Reading a nanobody interface on an OmpA-like domain

The surface covered by this nanobody is a helical face and its neighboring loops, where small and nonpolar side chains lie among charged ones. It belongs to an OmpA-like domain-containing protein from the Bacteroidota/Chlorobiota group. Every structure and binding outcome here comes from a prediction model rather than an experiment.

Target sequence: MRFIKNVRIAKGGVKYYDRVMQDGKIIANGIRFDVGKTTLKPESMGPINKIYKLMNKKPDLKFSVEGHTDSDGNDAANQTLSEGRAKVVMDKLVEMGISKDRLNSKGWGESKPIAGNDTPEGKANNRRVEFVLVK

Starting nanobody: QVQLQESGGGLVQAGGSLRLSCAASGRTLSDYDAAWFRQTPGKEREFVAAIVNVTGRALYADSVKGRLTISRGNAKNTVSLQMNVLKPDDTAVYYCAAIAGSDDGNLLYWGQGTQVTVSS

A model of the two together, with the target as the first chain:
Amino acid sequence: MRFIKNVRIAKGGVKYYDRVMQDGKIIANGIRFDVGKTTLKPESMGPINKIYKLMNKKPDLKFSVEGHTDSDGNDAANQTLSEGRAKVVMDKLVEMGISKDRLNSKGWGESKPIAGNDTPEGKANNRRVEFVLVK
Amino acid sequence: QVQLQESGGGLVQAGGSLRLSCAASGRTLSDYDAAWFRQTPGKEREFVAAIVNVTGRALYADSVKGRLTISRGNAKNTVSLQMNVLKPDDTAVYYCAAIAGSDDGNLLYWGQGTQVTVSS
């Protein structure tokens, strides 16, 4: 079957929806925190706004907000940092108006790498927040 | 820069109790996750307990669950480790740590250590 005319105007949230349907999650590398704090840096609002818009467009979506670190440093410290950062991101979405029953938070520390921890690039890829679909 | 000072160590009989305290200065401890580690001669520091600043959740090493309790007193800028039913294997230097996150990883700021000795 061929489409004679295919019009697609929407940006942003639709792209994230495709990732959710394909992968069951959205990976956000752009969520940043002030050094030594759990305060979100302003540039983090880009990815967070995209999740917010998606959740408003698709009211049935629920996410686990999941924090991850690279393997540098102490693994228990990485566990605590990942838990706190995930909670702060979740709390920001709730503050923006997302119902708290559509969100939870979890930290994985360094235990679930998606890239090697032996290069700066791999470590940067592992330092991330995931929005994992809850069924 | 947060600076940490432990207190409360000493000699105790097996089955006894101690309460360790860690006082922070320079910055408030409420900006950090906090932890206790311990070290015996010839071994690396081992994780004992941590408390997540934002959630208040406590984490424990399996070897100490049910016997040790981490807590924080934000009004006094302190974190404590209540140590009950102590065993000779708990003998170590205990270190307080403040855990800071950064874009590139984590940083631990260490105290000086306090000796705990559990006699059989």
């Amino acid at each position: 079957m061929r489409f004679i005319k295919n019009v697609r105007i929407a940006k942003g949230g639709v792209k994230y929806y495709d990732r959710v349907m394909q992968d069951g999650k959205i990976i956000a590398n752009g969520i940043r925190f002030d050094v030594g704090k759990t305060t979100l840096k302003p540039e983090s609002m880009g990815p967070i706004n995209k999740i917010y818009k998606l959740m408003n467009k698709k009211p049935d979506l629920k996410f686990s907000v999941e924090g991850h670190t690279d393997s540098d440093g102490n693994d228990a410290a990485n566990q605590t940092l990942s838990e706190g950062r995930a909670k702060v991101v979740m709390d920001k979405l709730v503050e923006m108006g997302i119902s708290k029953d559509r969100l939870n938070s979890k930290g994985w520390g360094e235990s679930k790498p998606i890239a090697g921890n032996d290069t700066p690039e791999g470590k940067a890829n592992n330092r991330r927040v995931e929005f994992v679909l809850v069924k | 820069q947060v600076q940490l000072q432990e207190s409360g160590g000493g000699l105790v009989q097996a089955g006894g109790s101690l309460r360790l305290s860690c006082a922070a200065s320079g910055r408030t401890l409420s900006d950090y996750d906090a932890a206790w580690f311990r070290q015996t001669p010839g071994k690396e520091r081992e994780f004992v307990a941590a408390i997540v600043n934002v959630t208040g959740r406590a984490l424990y090493a399996d070897s100490v669950k049910g016997r040790l309790t981490i807590s924080r007193g934000n009004a006094k800028n302190t974190v404590s480790l209540q140590m009950n039913v102590l065993k000779p294997d708990d003998t170590a230097v205990y270190y307080c740590a403040a855990i800071a996150g950064s874009d590139d990883g984590n940083l631990l700021y260490w105290g000086q250590g306090t000796q705990v000795t559990v006699s059989s």

Numbering runs sequentially along each chain, not by an antibody scheme. Substitutions are always in the binder, mainly its recognition loops, CDR1 to CDR3. Each design is built on and compared with the working design, the best so far, which is initially the starting nanobody.

Design 1. Arg57Gly in CDR2 with Gly105Thr in CDR3 is predicted to impair binding severely. Arg57 forms a salt bridge with target Glu83, which glycine cannot supply, while Gly105 only grazes target Leu81. The variant has no reliable placement on the target, so its new contacts are unknown. The lost charge pair is a plausible cause.

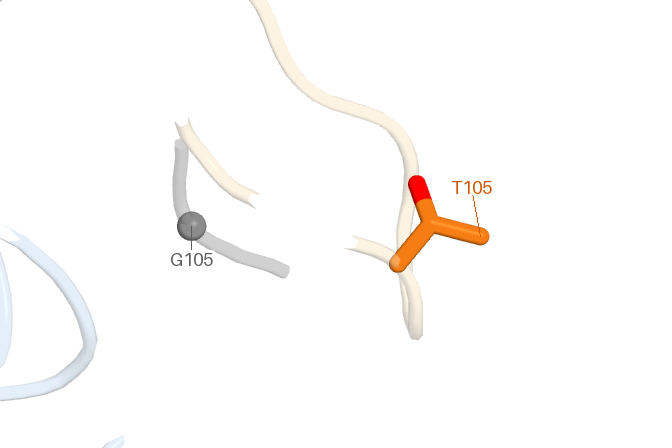
Gly105Thr overlaid on the earlier pose, with old side chains gray, new ones orange and target residues blue, though none is close enough to appear here. These views use one predicted model apiece and draw its polar contacts as dashes; the discussion ignores those that don't recur across predictions.

Design 2. Leu59Ile in CDR2 and Gly101Asn in CDR3 together score far below the working design. Leu59 rests against target Gln79 and Thr80, and Gly101 makes a backbone-to-backbone hydrogen bond with target Gly36. The model cannot position the variant convincingly. Isoleucine branches closer to the backbone than leucine, and asparagine may crowd a close approach between main chains.

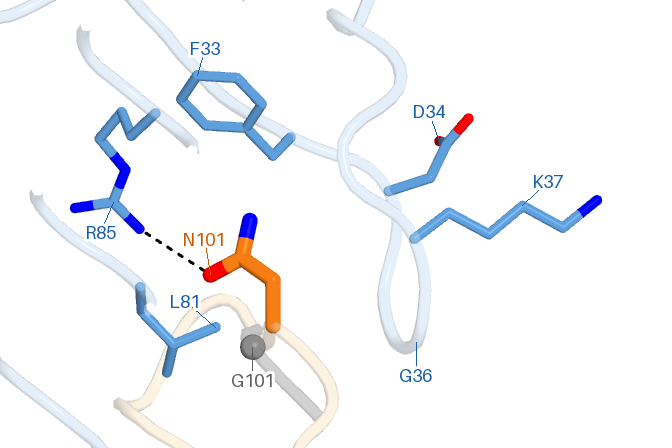
Gly101Asn with target Asp34, Gly36, Lys37 and Leu81.

Design 3. With Tyr32Phe in CDR1 and Asp103Leu in CDR3, predicted affinity decreases sharply. Tyr32 just brushes target Gly36, whereas Asp103 forms a salt bridge with target Lys41 and a backbone hydrogen bond to target Arg127. No dependable complex emerges. Leucine may be a poor neighbor for these charged groups, but the missing tyrosine hydroxyl could also matter.

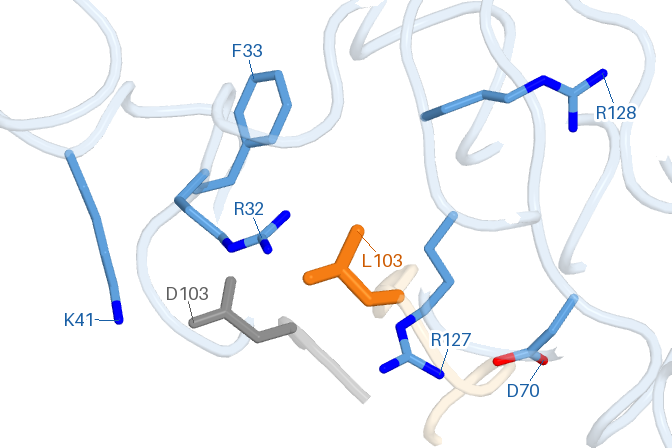
Asp103Leu overlaid on the earlier pose, with target Arg32, Lys41 and Arg127.

Design 4. Gly105Asn and Asn106Trp, both in CDR3, are predicted to be highly damaging. Asn106 lies against target Gly73 and hydrogen-bonds to target Asn78 and the backbone of Asp72. The variant's binding mode is unresolved. Tryptophan may be too large for this polar niche, and replacing Gly105 may restrict the loop's shape.

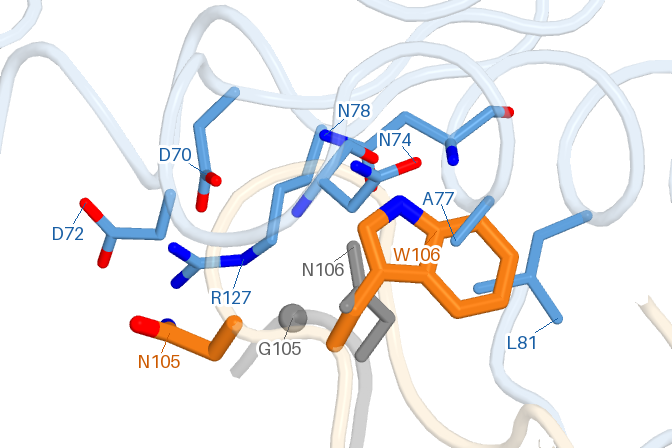
Asn106Trp and Gly105Asn overlaid on the earlier pose, with target Asp72, Asn74, Asn78 and Leu81.

Design 5. Combining Tyr32Trp with Asp103Ile gives a much poorer predicted binder, again without a trustworthy orientation. As in design 3, a nonpolar side chain replaces the partner of target Lys41, and the ring near target Gly36 changes too. Because the same two positions vary together, their effects cannot be separated.

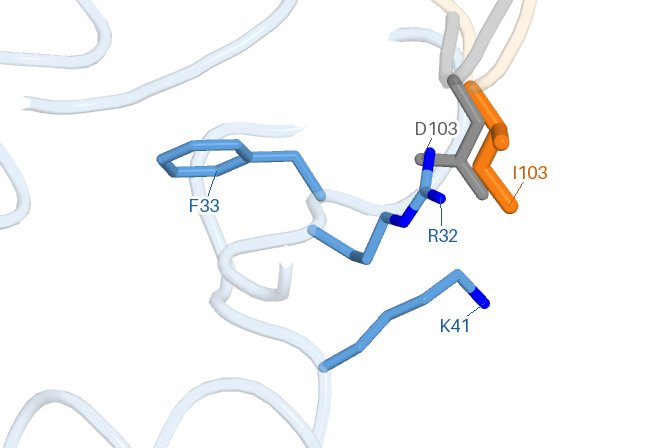
Asp103Ile with target Arg32, Phe33 and Lys41.

Design 6. Asp31Tyr in CDR1 plus Ile99Leu in CDR3 scores far below the working design. Asp31 skims target Gly36 and Lys37, while Ile99 fits against Ala77 and Leu81 on the target helix. The variant finds no convincing fit. Leucine preserves hydrophobicity but changes shape, and tyrosine adds bulk while removing a negative charge near a lysine.

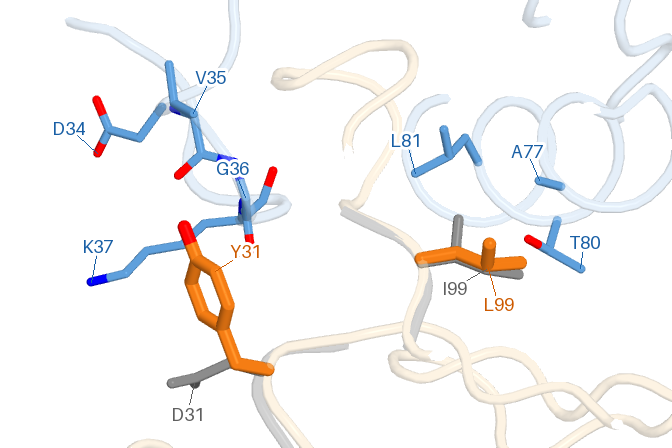
Ile99Leu and Asp31Tyr overlaid on the earlier pose, with target Gly36, Lys37, Ala77 and Leu81.

Design 7. Predicted affinity decreases steeply with Leu59Phe and the CDR3 substitution Ser102Pro. Leu59 covers target Gln79 and Thr80, and Ser102 lies against target Val35. What replaces these contacts is uncertain, since the variant cannot be placed reliably. A rigid ring may fit the helix poorly, and proline constrains the backbone directly after the hydrogen-bonding Gly101.

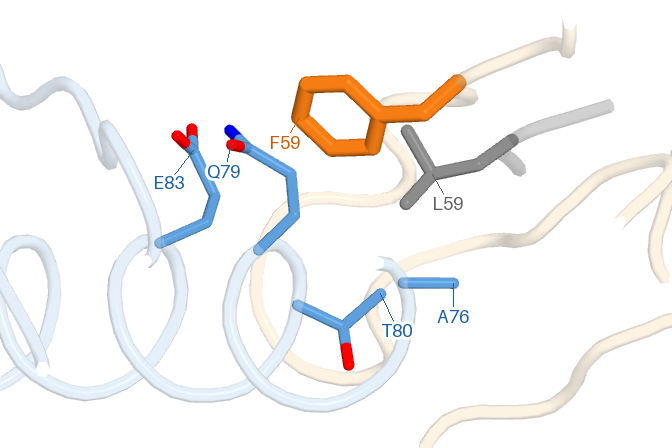
Leu59Phe with target Ala76, Gln79, Thr80 and Glu83.

Design 8. Leu59Lys, Ile99Leu and, in CDR3, Asp104Asn are together predicted to impair binding greatly. The first two alter nonpolar contacts with the target helix, one by introducing a charge. The third neutralizes a residue only loosely touching target Asp70, Asp72 and Arg127. No credible arrangement results, and disturbed helix packing is one possible reason.

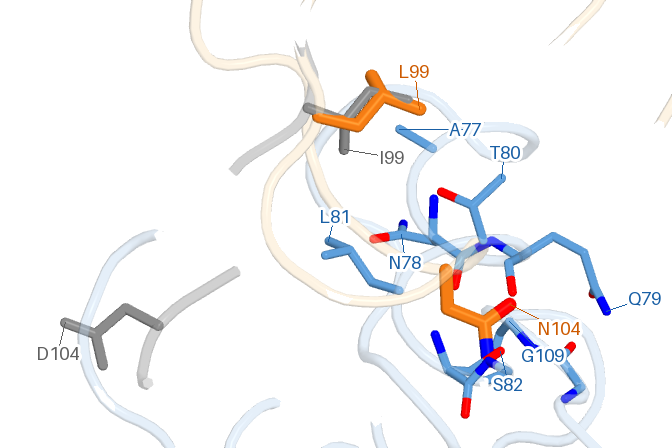
Asp104Asn and Ile99Leu overlaid on the earlier pose, with target Ala77, Thr80, Leu81 and Glu83.

Design 9. Asp33Thr in CDR1, with Val52Ala and Val54Gly in CDR2, is predicted to be severely damaging. Asp33 hydrogen-bonds to target Thr80, Val52 meets target Thr80 and Glu83, and Val54 nestles among target Thr38, Gly84, Lys87 and Val88. The modelled complex is too uncertain to interpret, but shrinking both valines probably removes useful nonpolar surface.

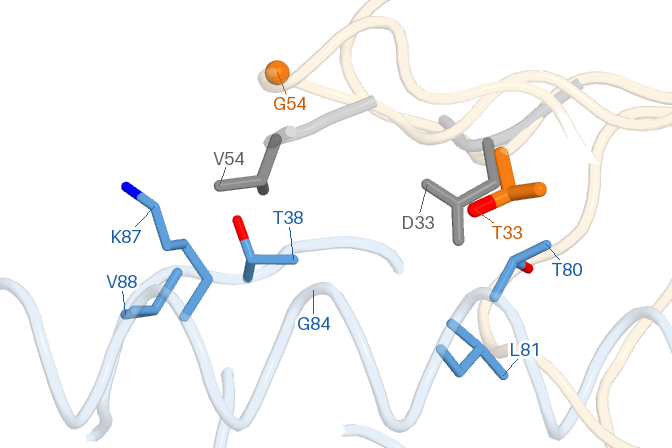
Val54Gly and Asp33Thr overlaid on the earlier pose, with target Thr38, Thr80, Gly84, Lys87 and Val88.

Design 10. Asp31Ser with Leu108Tyr in CDR3 makes a far poorer predicted binder, whose position on the target is unsettled. Leu108 sits against target Asn74, where a tyrosine ring may not fit. Serine also removes the negative charge near target Lys37. The starting nanobody remains the working design.

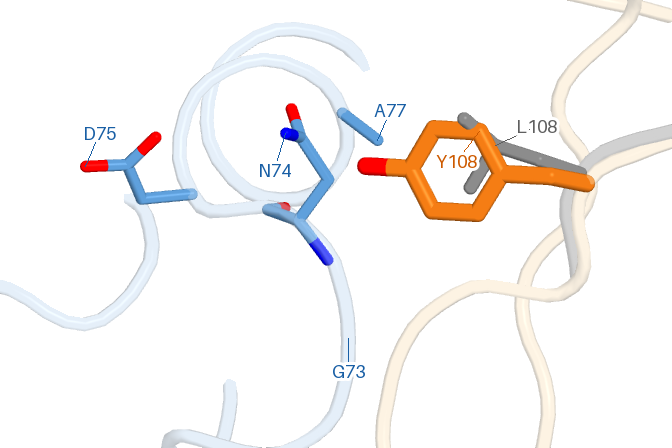
Leu108Tyr overlaid on the earlier pose, with target Gly73, Asn74, Asp75 and Ala77.

Design 11. Thr55Asp in CDR2 with Asp104Glu is predicted to improve binding. Like threonine, Asp55 leans against target Lys87, and its negative charge may complement the lysine, although no salt bridge appears. Glu104 remains peripheral, near target Asp72 and Arg127. Elsewhere, binder Ala50 and Ile99 gain contact with target Thr80, and Arg57 adds a hydrogen bond to the backbone of target Glu83. Target Thr80 loses its hydrogen bond with Asp33 and its contact with Val52, and Val54 leaves target Thr38. Neither substitution can take sole credit, and both enter the working design.

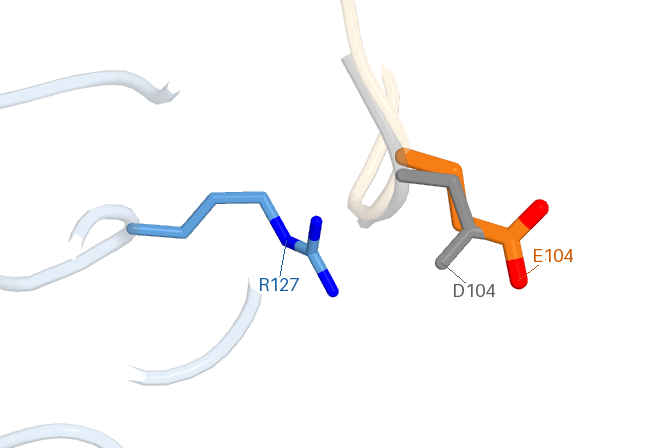
Asp104Glu with target Arg127.

Design 12. Tyr32Thr with Arg57Asn scores far below the new working design. The binder shifts, and Thr32 makes no consistent contact. Short, neutral Asn57 lacks arginine's salt bridge and hydrogen bond to target Glu83, and only grazes target Lys87, Val88 and Asp91. Val52 and Leu59 find new contacts, but Asp33 leaves target Thr80, and framework Phe37 and Phe47 leave target Asn74 and Ala76. With design 1, this suggests that Arg57 helps set the orientation, though it never changes alone.

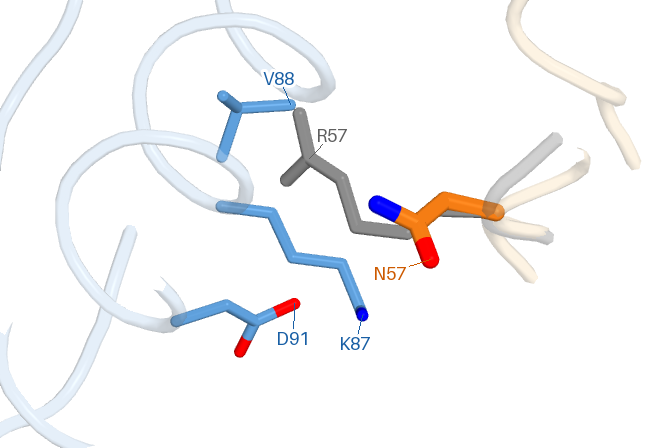
Arg57Asn with target Lys87, Val88 and Asp91, the old binder overlaid on the new pose.

Design 13. Asp31Tyr, Leu59Tyr and Asn106Tyr cause a large decrease in predicted affinity. In the working design, Asp31 is peripheral, Leu59 touches target Thr80, and Asn106 tucks against target Gly73, Ala77 and Leu81, hydrogen-bonding to Asn78 and the Asn74 backbone. The variant has no well-defined placement. As in designs 4, 6 and 7, aromatic rings may be too bulky here.

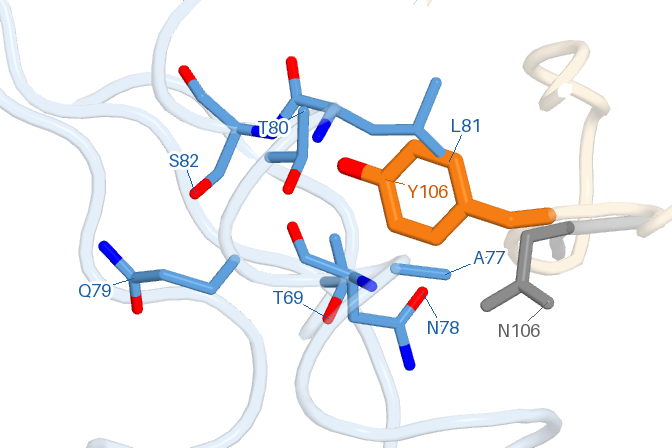
Asn106Tyr overlaid on the earlier pose, with target Ala77, Asn78, Thr80 and Leu81.

Design 14. Asp33Ser with Asn106Ser is predicted to be advantageous. Ser33 has only a faint contact with target Thr80, where aspartate sat closely. Ser106 touches less of the target than asparagine, but keeps Ala77 and hydrogen-bonds to Asn78 through both side chain and backbone. Val54 regains target Thr38 and Arg57 settles against target Glu83, while Ile99 and Ser102 lose target Leu81 and Val35, respectively. Smaller polar side chains may let the binder seat more comfortably. This pair joins the working design.

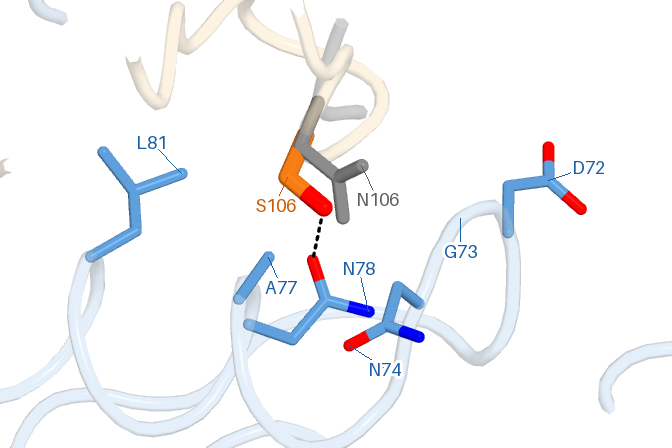
Asn106Ser with target Gly73, Asn74, Ala77 and Asn78.

Design 15. Ala100Gly in CDR3 with the reversion Glu104Asp is predicted to be tolerated, leaving binding essentially unchanged. Gly100, like alanine, just brushes target Gly36, and binder Asp31 gains contact with target Lys37. Asp104 forms a salt bridge with target Arg127 but also approaches the like charges of target Asp70 and Asp72, so attraction and repulsion may cancel. Design 14 remains the working design.

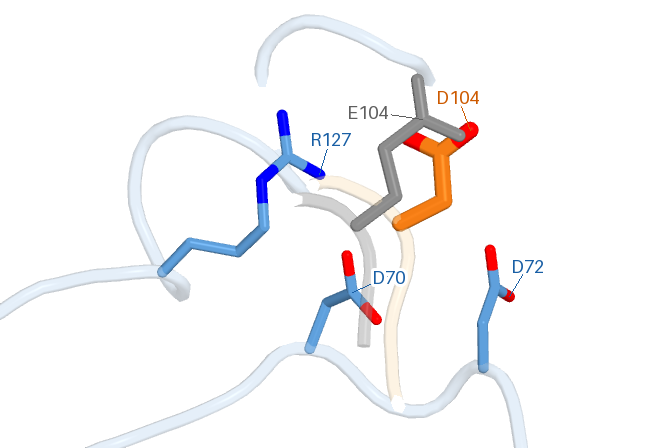
Glu104Asp with target Asp70, Asp72 and Arg127.

Design 16. Ala100Gly, Asp103Thr and Ser106Asn together score above the working design and are kept. Gly100 now makes a backbone hydrogen bond to target Lys37, and binder Asn53 gains a hydrogen bond to target Thr38. Yet neither Thr103 nor Asn106 holds a lasting contact. Asp103's salt bridges with target Arg32 and Lys41 and its bond to Arg127 disappear, as do Ser106's bonds to target Asn78 and Arg57's close packing with target Glu83. The contacts do not fully explain the gain. They do suggest that losing Asp103's charge is not enough to explain designs 3 and 5.

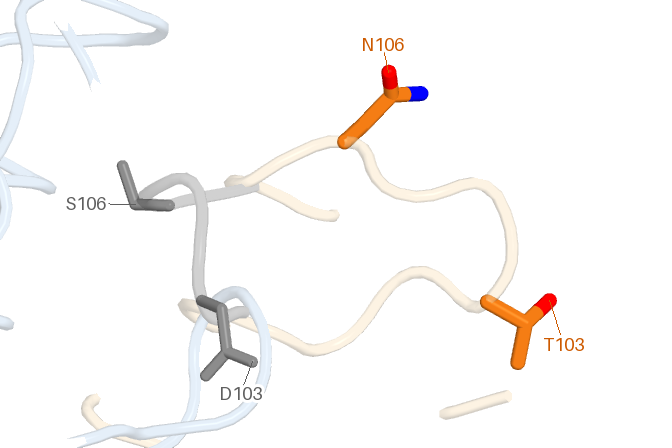
Ser106Asn and Asp103Thr, the old binder overlaid on the new pose, with no target residue close enough to appear.

Design 16 is the best overall, a far better predicted binder than the start, with a confidently modelled interface. It carries Asp33Ser, Thr55Asp, Ala100Gly, Asp103Thr and Asp104Glu, with position 106 back at asparagine.

Final nanobody: QVQLQESGGGLVQAGGSLRLSCAASGRTLSDYSAAWFRQTPGKEREFVAAIVNVDGRALYADSVKGRLTISRGNAKNTVSLQMNVLKPDDTAVYYCAAIGGSTEGNLLYWGQGTQVTVSS

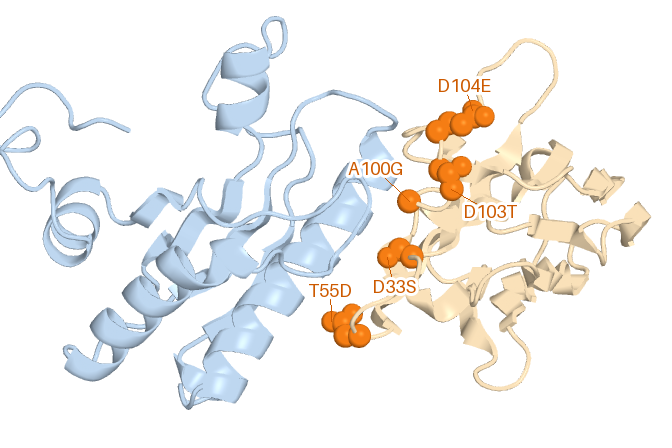
The final complex, with the target pale blue, the binder pale orange and side chains that differ from the start as orange spheres.

For this target, the predictions favor nonpolar cover along the helix. Binder Phe37, Phe47, Leu107 and Leu108 cover the patch around target Asn74, Ala76 and Ala77, while Ala50, Leu59 and Ile99 surround target Thr80. Val52 meets target Glu83, and Val54 fills the site between target Thr38, Gly84, Lys87 and Val88. The favored polar partners are Arg57 for target Glu83, Asp55 beside target Lys87, Asn53 for target Thr38 and the Gly100 backbone for target Lys37. Small polar residues suit binder positions 33, 103 and 106.

The predictions disfavor replacing Arg57, shrinking the CDR2 valines, placing aromatic rings at 31, 59, 106 or 108, and putting leucine or isoleucine at 103. They also favor keeping Tyr32, Ile99, Gly101 and Gly105. Since substitutions always come in groups, each of these preferences is an inference.